# Fitting a minibinder to a VRR-NUC domain-containing protein

The target, a VRR-NUC domain-containing protein: MLENKIERYLKDEIEKINGKTFKFSSPGNNGVPDRIILHQGNTYFVELKKPGEKLRPLQKAVKKRFNKLGFNVYVLDSIDSVNGFIANIGGDQFHD

The starting minibinder, 86 residues long: EEEEEEEEDLTEEEREEKRAIARAKFNKAKKKYKKLLKKGEDPRILAQMALRYMIRIVMELGSEKLIPVLADSLPDLLFELADKIQ

The site is largely hydrophobic. The target's strands contribute F22, I36, L38, T43 and F45, and a helix contributes V62, R65, F66, K68 and L69, with F71 just beyond it. A target loop carrying F24, S26, N29 and V32 mixes greasy and polar groups. The binder covers this surface with its second and third helices.

All structures and binding effects here are computed, and none is measured. Each design is compared with the parent sequence, the best one so far, and replacements are always in the binder.

## The strand surface and its edges

Problem: What happens with Q to A at position 48 and L to Y at position 51 in helix 2, plus E to L at position 64 in helix 3?

Solution: Predicted affinity falls sharply. Binder L51 rests against target T43, F45 and F71, whereas tyrosine meets L38 and T43 and leaves both aromatic rings. Binder A48 only grazes target F71, and L64 trades a salt bridge to target K20 for contact with F22. Lost aromatic packing may matter, though no replacement is isolated.

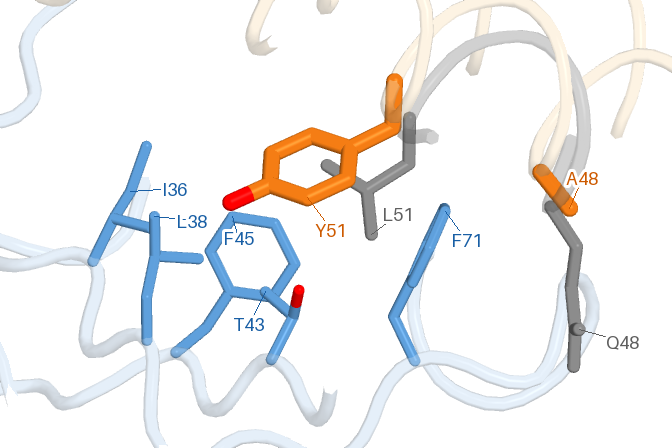
L to Y at position 51 and Q to A at position 48, with old side chains gray, new ones orange, and target residues including T43, F45 and F71 blue. In every panel, a dashed line is a polar contact in that particular model; only those that persist from model to model count as bonds in the text.

Problem: What does I to F at position 55, in helix 2, do?

Solution: Predicted affinity holds about level, and the parent sequence stays. Both side chains lie against target L38, so the larger ring finds no new partner.

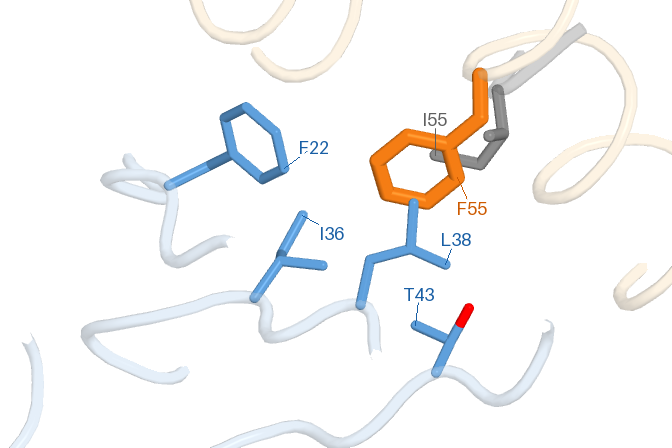
I to F at position 55, with target F22, I36, L38 and T43.

Problem: How does the binder respond to A to I at position 47, M to I at position 54 and A to H at position 71?

Solution: The combination is predicted to destabilize the complex greatly. In the parent sequence, A47 sits against target L69 and F71, M54 brushes target I36, and A71 meets target F24. The new design has no reliable pose, so crowding where the alanines sit is only a guess.

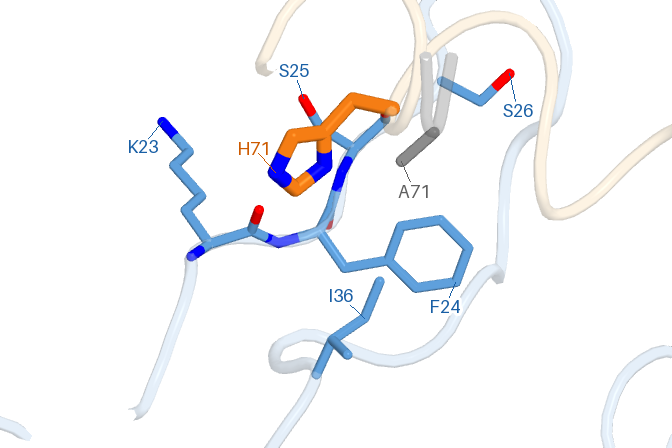
A to H at position 71, overlaid on the parent's pose beside target F24, S26 and I36.

Problem: What about A to K at position 47, in helix 2, alone?

Solution: This is predicted to weaken binding severely, and the model cannot place the binder with confidence. The alanine's niche against target L69 and F71 probably has little room for a long, charged side chain.

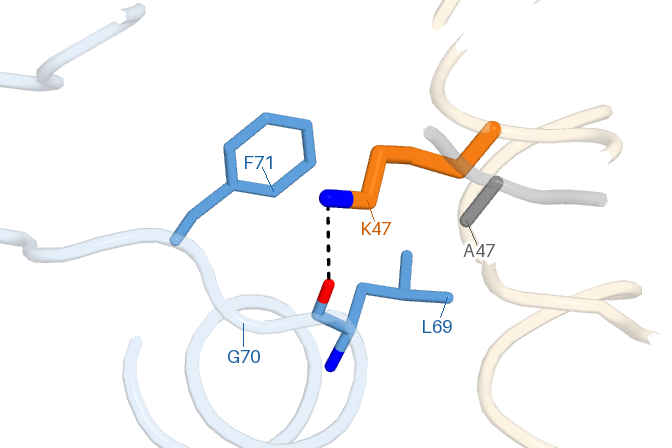
A to K at position 47, near target L69, G70 and F71.

Problem: What follows from E to P at position 64, early in helix 3?

Solution: Predicted affinity barely moves, and glutamate stays. Proline gives up the salt bridge to target K20 and leans on target F22. The bridge appears dispensable, and helices often tolerate proline in their first turn.

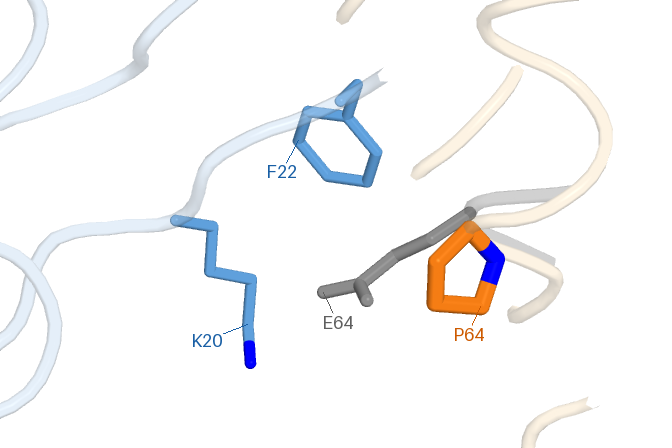
E to P at position 64, with target K20 and F22.

## Along the binder's third helix

Problem: How does a design fare with R to K at position 44, F to W at position 79 and L to K at position 81?

Solution: Predicted affinity falls. Binder K44 still meets target L69, but K81 loses leucine's faint contact there. Binder W79 keeps target N29, R65 and F66 while losing V62.

Contacts shift elsewhere too: binder P75 leaves target F24 and S26, and the E64 salt bridge breaks, while binder I67, P68 and A71 reach target F24, P27 and S26, respectively. The bulkier tryptophan might be nudging the helix, but the lysines could also contribute.

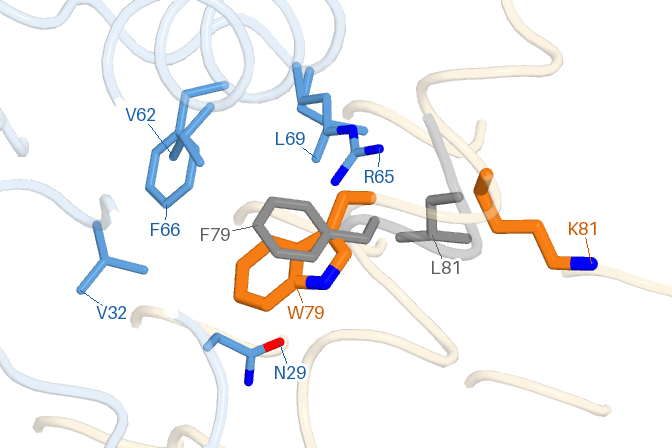
F to W at position 79 and L to K at position 81, near target V62, R65, F66 and L69.

Problem: What is the effect of I to A at position 67?

Solution: The complex is predicted to be about as stable, and isoleucine stays. Alanine cannot hold the contact with target F22, and binder D72 loses its backbone hydrogen bond to target S26. Binder I55, V58 and M59 pick up target T43, F22 and K20, respectively, perhaps compensating.

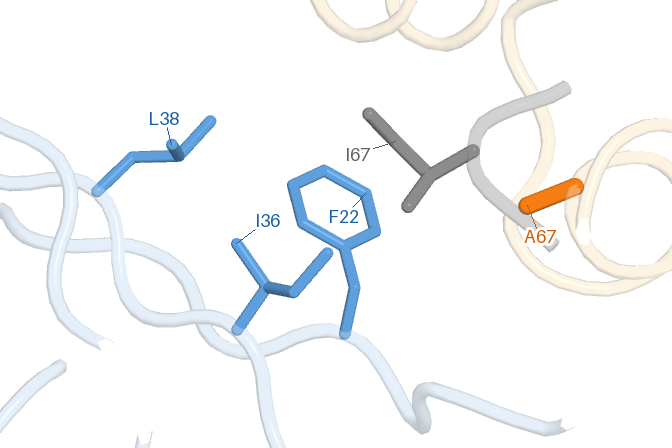
I to A at position 67, with target F22, I36 and L38.

Problem: What does adding a hydroxyl do, through F to Y at position 79?

Solution: Predicted binding is much the same, so phenylalanine remains. Tyrosine keeps target V62 and R65 but lets go of N29 and F66, suggesting that this ring has some freedom in how it sits.

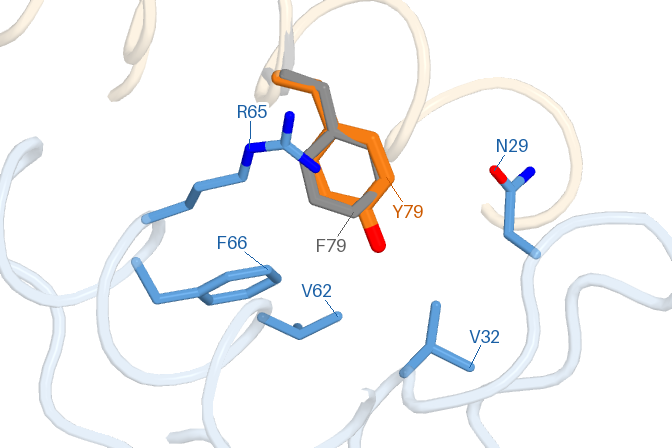
F to Y at position 79, among target N29, V62, R65 and F66.

Problem: What comes of L to Y at position 51, E to R at position 64 and D to E at position 72?

Solution: Predicted affinity drops steeply. Binder Y51 retains leucine's partners and even adds a hydrogen bond to target T43. Binder R64 meets target F22 in place of the K20 salt bridge, and E72 only skims the target loop, losing the backbone hydrogen bond to S26. Both lost interactions also disappear harmlessly in earlier designs, so the contacts leave the size of this drop unexplained.

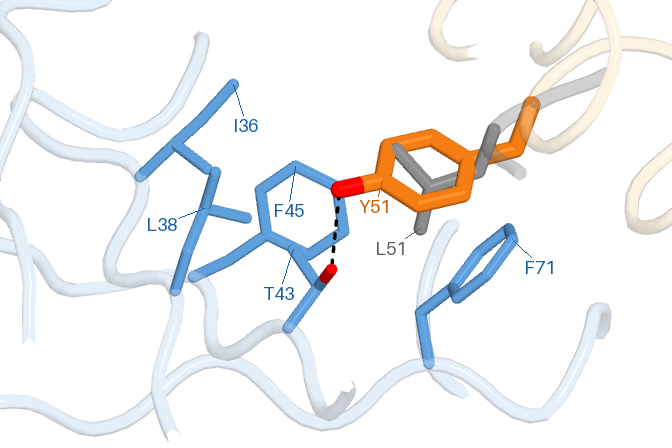
L to Y at position 51, beside target T43, F45 and F71.

Problem: And E to A at position 3, E to P at position 64 and I to F at position 67?

Solution: Predicted affinity is essentially unchanged, and none is kept. Binder position 3 has no lasting target contact either way. P64 loses the salt bridge, F67 reaches target I36 as well as F22, and binder F79 gains a backbone hydrogen bond to target R65. Position 67 seems to accept both small and large hydrophobic residues.

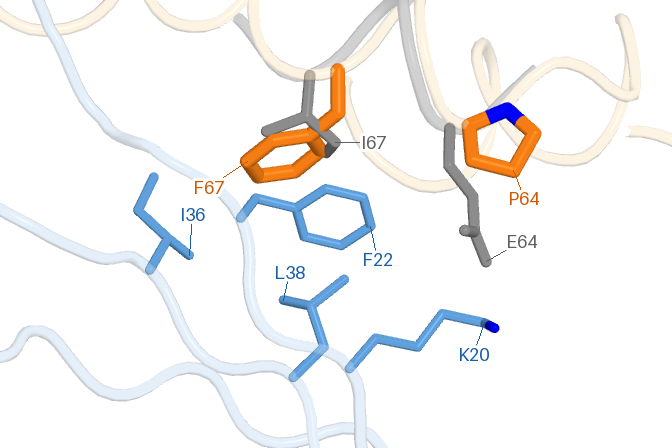
I to F at position 67 and E to P at position 64, with target K20, F22 and I36.

Problem: How does A to M at position 71 play out?

Solution: Predicted stability stays level, and alanine is retained. Methionine keeps target F24 and extends to I36, while binder V58 gains target F22 and binder D72 loses its backbone hydrogen bond to target S26. There appears to be room here for a flexible side chain.

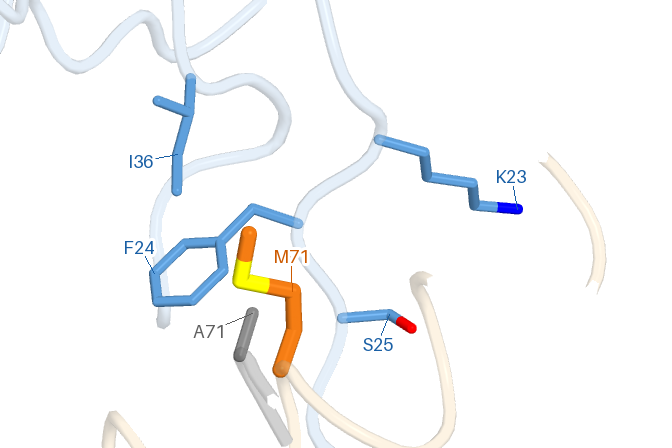
A to M at position 71, near target F24 and I36.

Problem: What results from E to R at position 64, L to M at position 78 and A to I at position 82?

Solution: Together they are predicted to weaken binding greatly. Binder R64 loses the salt bridge to target K20 and lands near target K11, another positive charge. Binder M78 keeps target F66, L69 and F71, and I82 keeps target R65 and L69. Charge repulsion or a poorer fit against the target helix could be responsible.

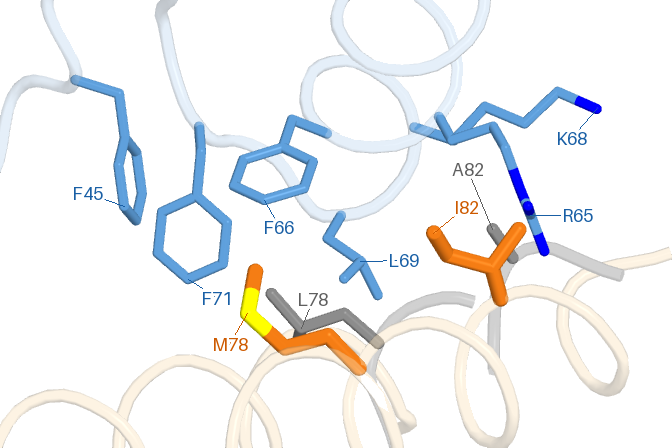
L to M at position 78 and A to I at position 82, against target R65, F66, L69 and F71.

## The binder's ends and the patch around target L69

Problem: What does E to D at position 1, in the binder's opening loop, do?

Solution: Predicted affinity rises, and this design becomes the parent sequence. Neither acidic residue holds a contact with the target, so the interface offers no explanation.

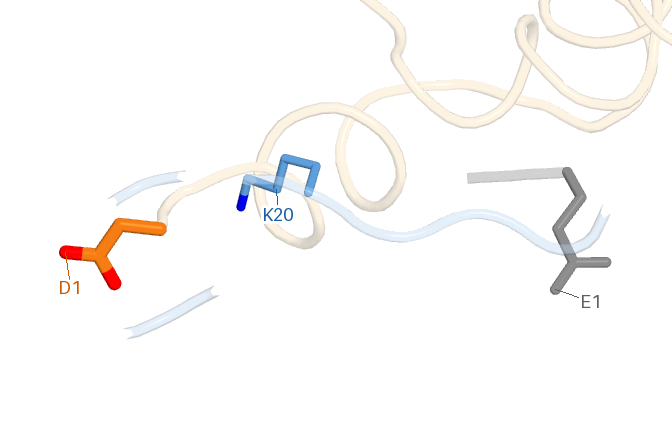
E to D at position 1, with the old binder overlaid on the new pose and target K20 drawn.

Problem: What about A to R at position 47, P to A at position 68 and D to H at position 83?

Solution: This design is predicted to destabilize the complex severely, and its placement is uncertain. In the parent sequence, P68 brushes target F22 and K23, and D83 forms a salt bridge with target R65. Removing that acid may hurt, and arginine at 47 plausibly fits against target L69 and F71 as poorly as lysine.

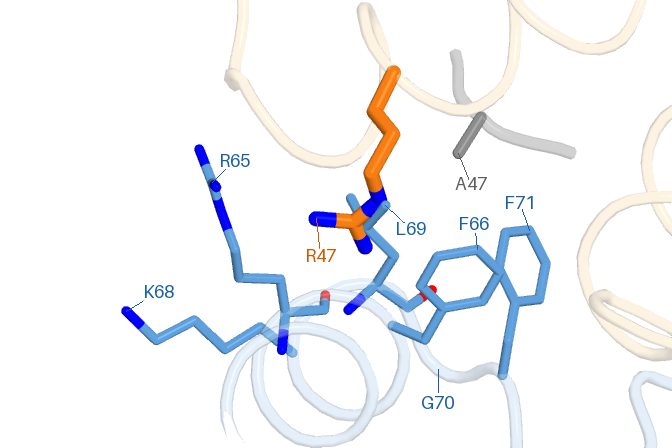
A to R at position 47, overlaid on the parent's pose near target L69, G70 and F71.

Problem: How do P to Y at position 43, A to M at position 47 and P to F at position 68 fare?

Solution: Predicted affinity plunges, again without a trustworthy pose. The original prolines make only glancing contacts, P43 with target L69 and P68 with target F22 and K23. Methionine is uncharged, hinting that size matters at 47, although losing the prolines could also alter the binder's shape.

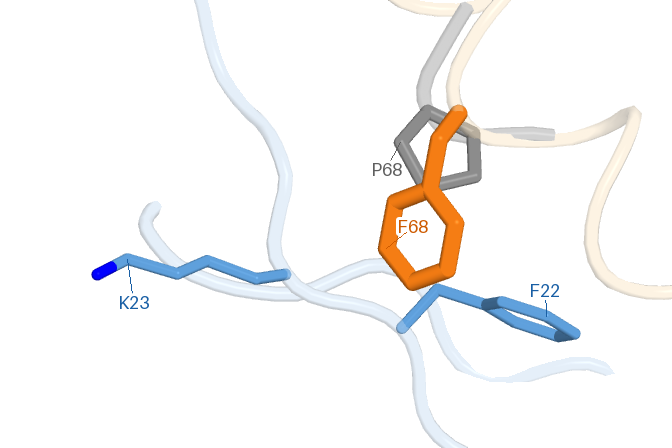
P to F at position 68, beside target F22 and K23.

Problem: What happens with D to E at position 1, F to Q at position 79 and I to K at position 85?

Solution: Binding is predicted to weaken drastically, and no dependable pose emerges. Besides reverting position 1, this design puts polar groups where binder F79 meets target V62 and F66 and where binder I85 meets target K68 and L69. Lost hydrophobic packing is a plausible cause.

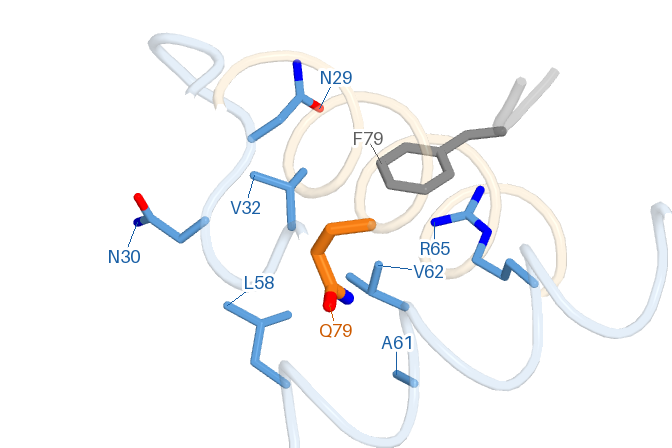
F to Q at position 79, overlaid on the parent's pose among target N29, V32, V62 and R65.

## The target loop and its neighbours

Problem: What follows from Q to R at position 48 and M to F at position 59 in helix 2, with P to V at position 75 in helix 3?

Solution: The combination is predicted to strengthen binding, and all three replacements enter the parent sequence. Binder F59 reaches target L38, where methionine has no stable contact, while R48 loosens its hold on target F71. Binder V75 keeps target F24, N29 and V32 but leaves S26.

Binder A71 and D72 now pack against target S26, and D72 hydrogen-bonds to the backbone of target G28, while binder E64 comes away from target K20. Replacing a mid-helix proline restores a backbone NH and may help the helix settle, but the credit cannot be divided.

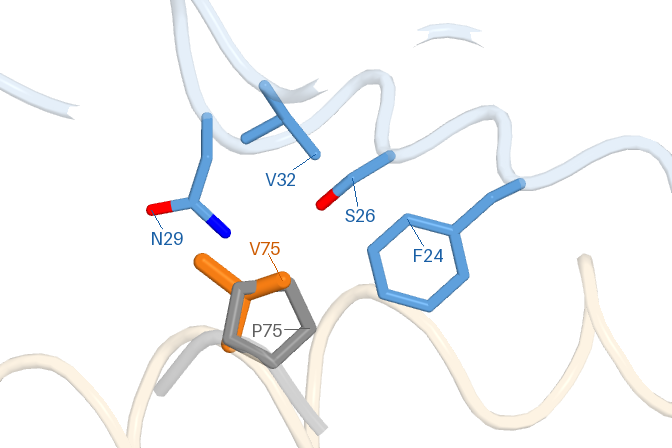
P to V at position 75, with target F24, S26, N29 and V32.

Problem: What do E to P at position 12, E to K at position 16 and L to F at position 74 do?

Solution: Predicted affinity stays about the same, and the parent sequence stands. The helix 1 positions, 12 and 16, make no lasting target contact. Binder F74 keeps target F24 and adds F45, but binder F79 loses target F66, possibly an even trade.

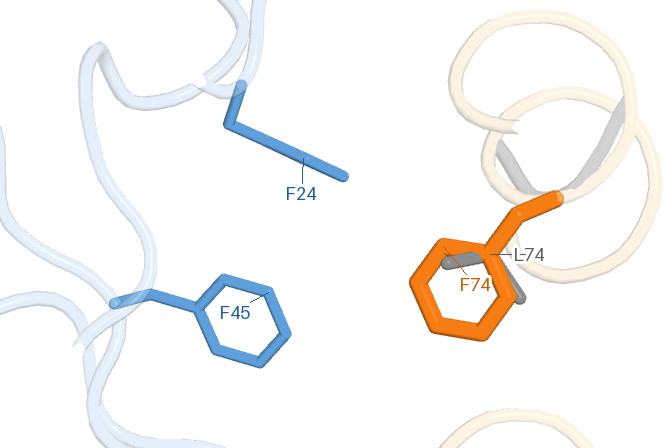
L to F at position 74, with target F24 and F45.

Problem: How does the binder take D to N at position 72, F to N at position 79 and A to K at position 82?

Solution: Predicted affinity falls. Binder D72 hydrogen-bonds to target S26, G28 and N29, whereas N72 keeps only N29. Binder N79 holds target R65 but loses the ring's packing with N29, V62 and F66, and binder V75 and D76 also lose target N29. Binder K82 adds target K68, apparently too little to compensate.

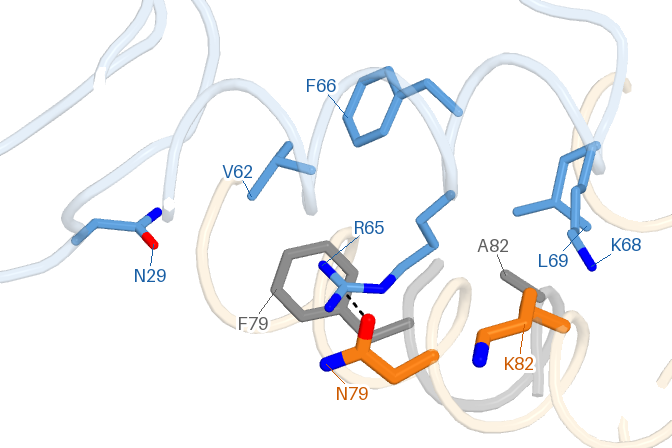
F to N at position 79 and A to K at position 82, near target R65, F66, K68 and L69.

## What this target wants

The best design carries E to D at position 1, Q to R at position 48, M to F at position 59 and P to V at position 75. Its predicted affinity exceeds that of the start, and its interface is modelled with confidence.

Its sequence: DEEEEEEEDLTEEEREEKRAIARAKFNKAKKKYKKLLKKGEDPRILARMALRYMIRIVFELGSEKLIPVLADSLVDLLFELADKIQ

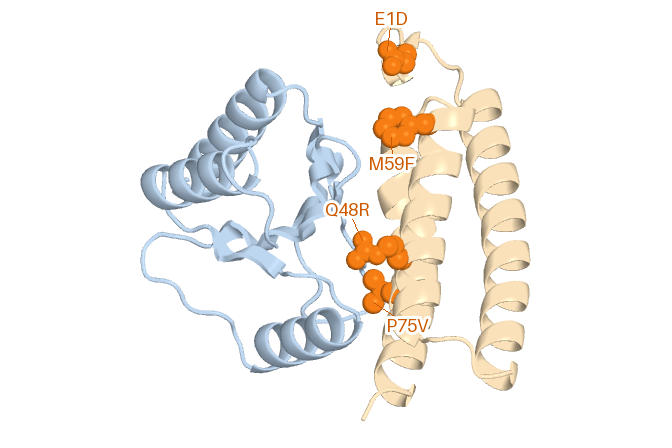
The final complex, with the target pale blue, the binder pale orange and side chains that differ from the start as orange spheres.

The predictions favor a hydrophobic centre on the binder: a tiny A47 against target L69 and F71, leucines at 51 and 78 against the target's aromatic rings, and phenylalanine or tyrosine at 79 by target V62 and R65. Around it, the best design has aspartates at 72 and 76 bonding to the target loop and D83 pairing with target R65. Binder F59 and V75 are favored as a package with R48, and D1 for reasons the contacts do not show. Extra hydrophobic bulk at 55, 67, 71 or 74 can be accommodated, with no clear predicted gain.

The clearest thing to avoid is enlarging binder position 47. Tyrosine at 51, arginine at 64 and polar amides at 79 also appear only in designs with lower predicted affinity, though always alongside other replacements.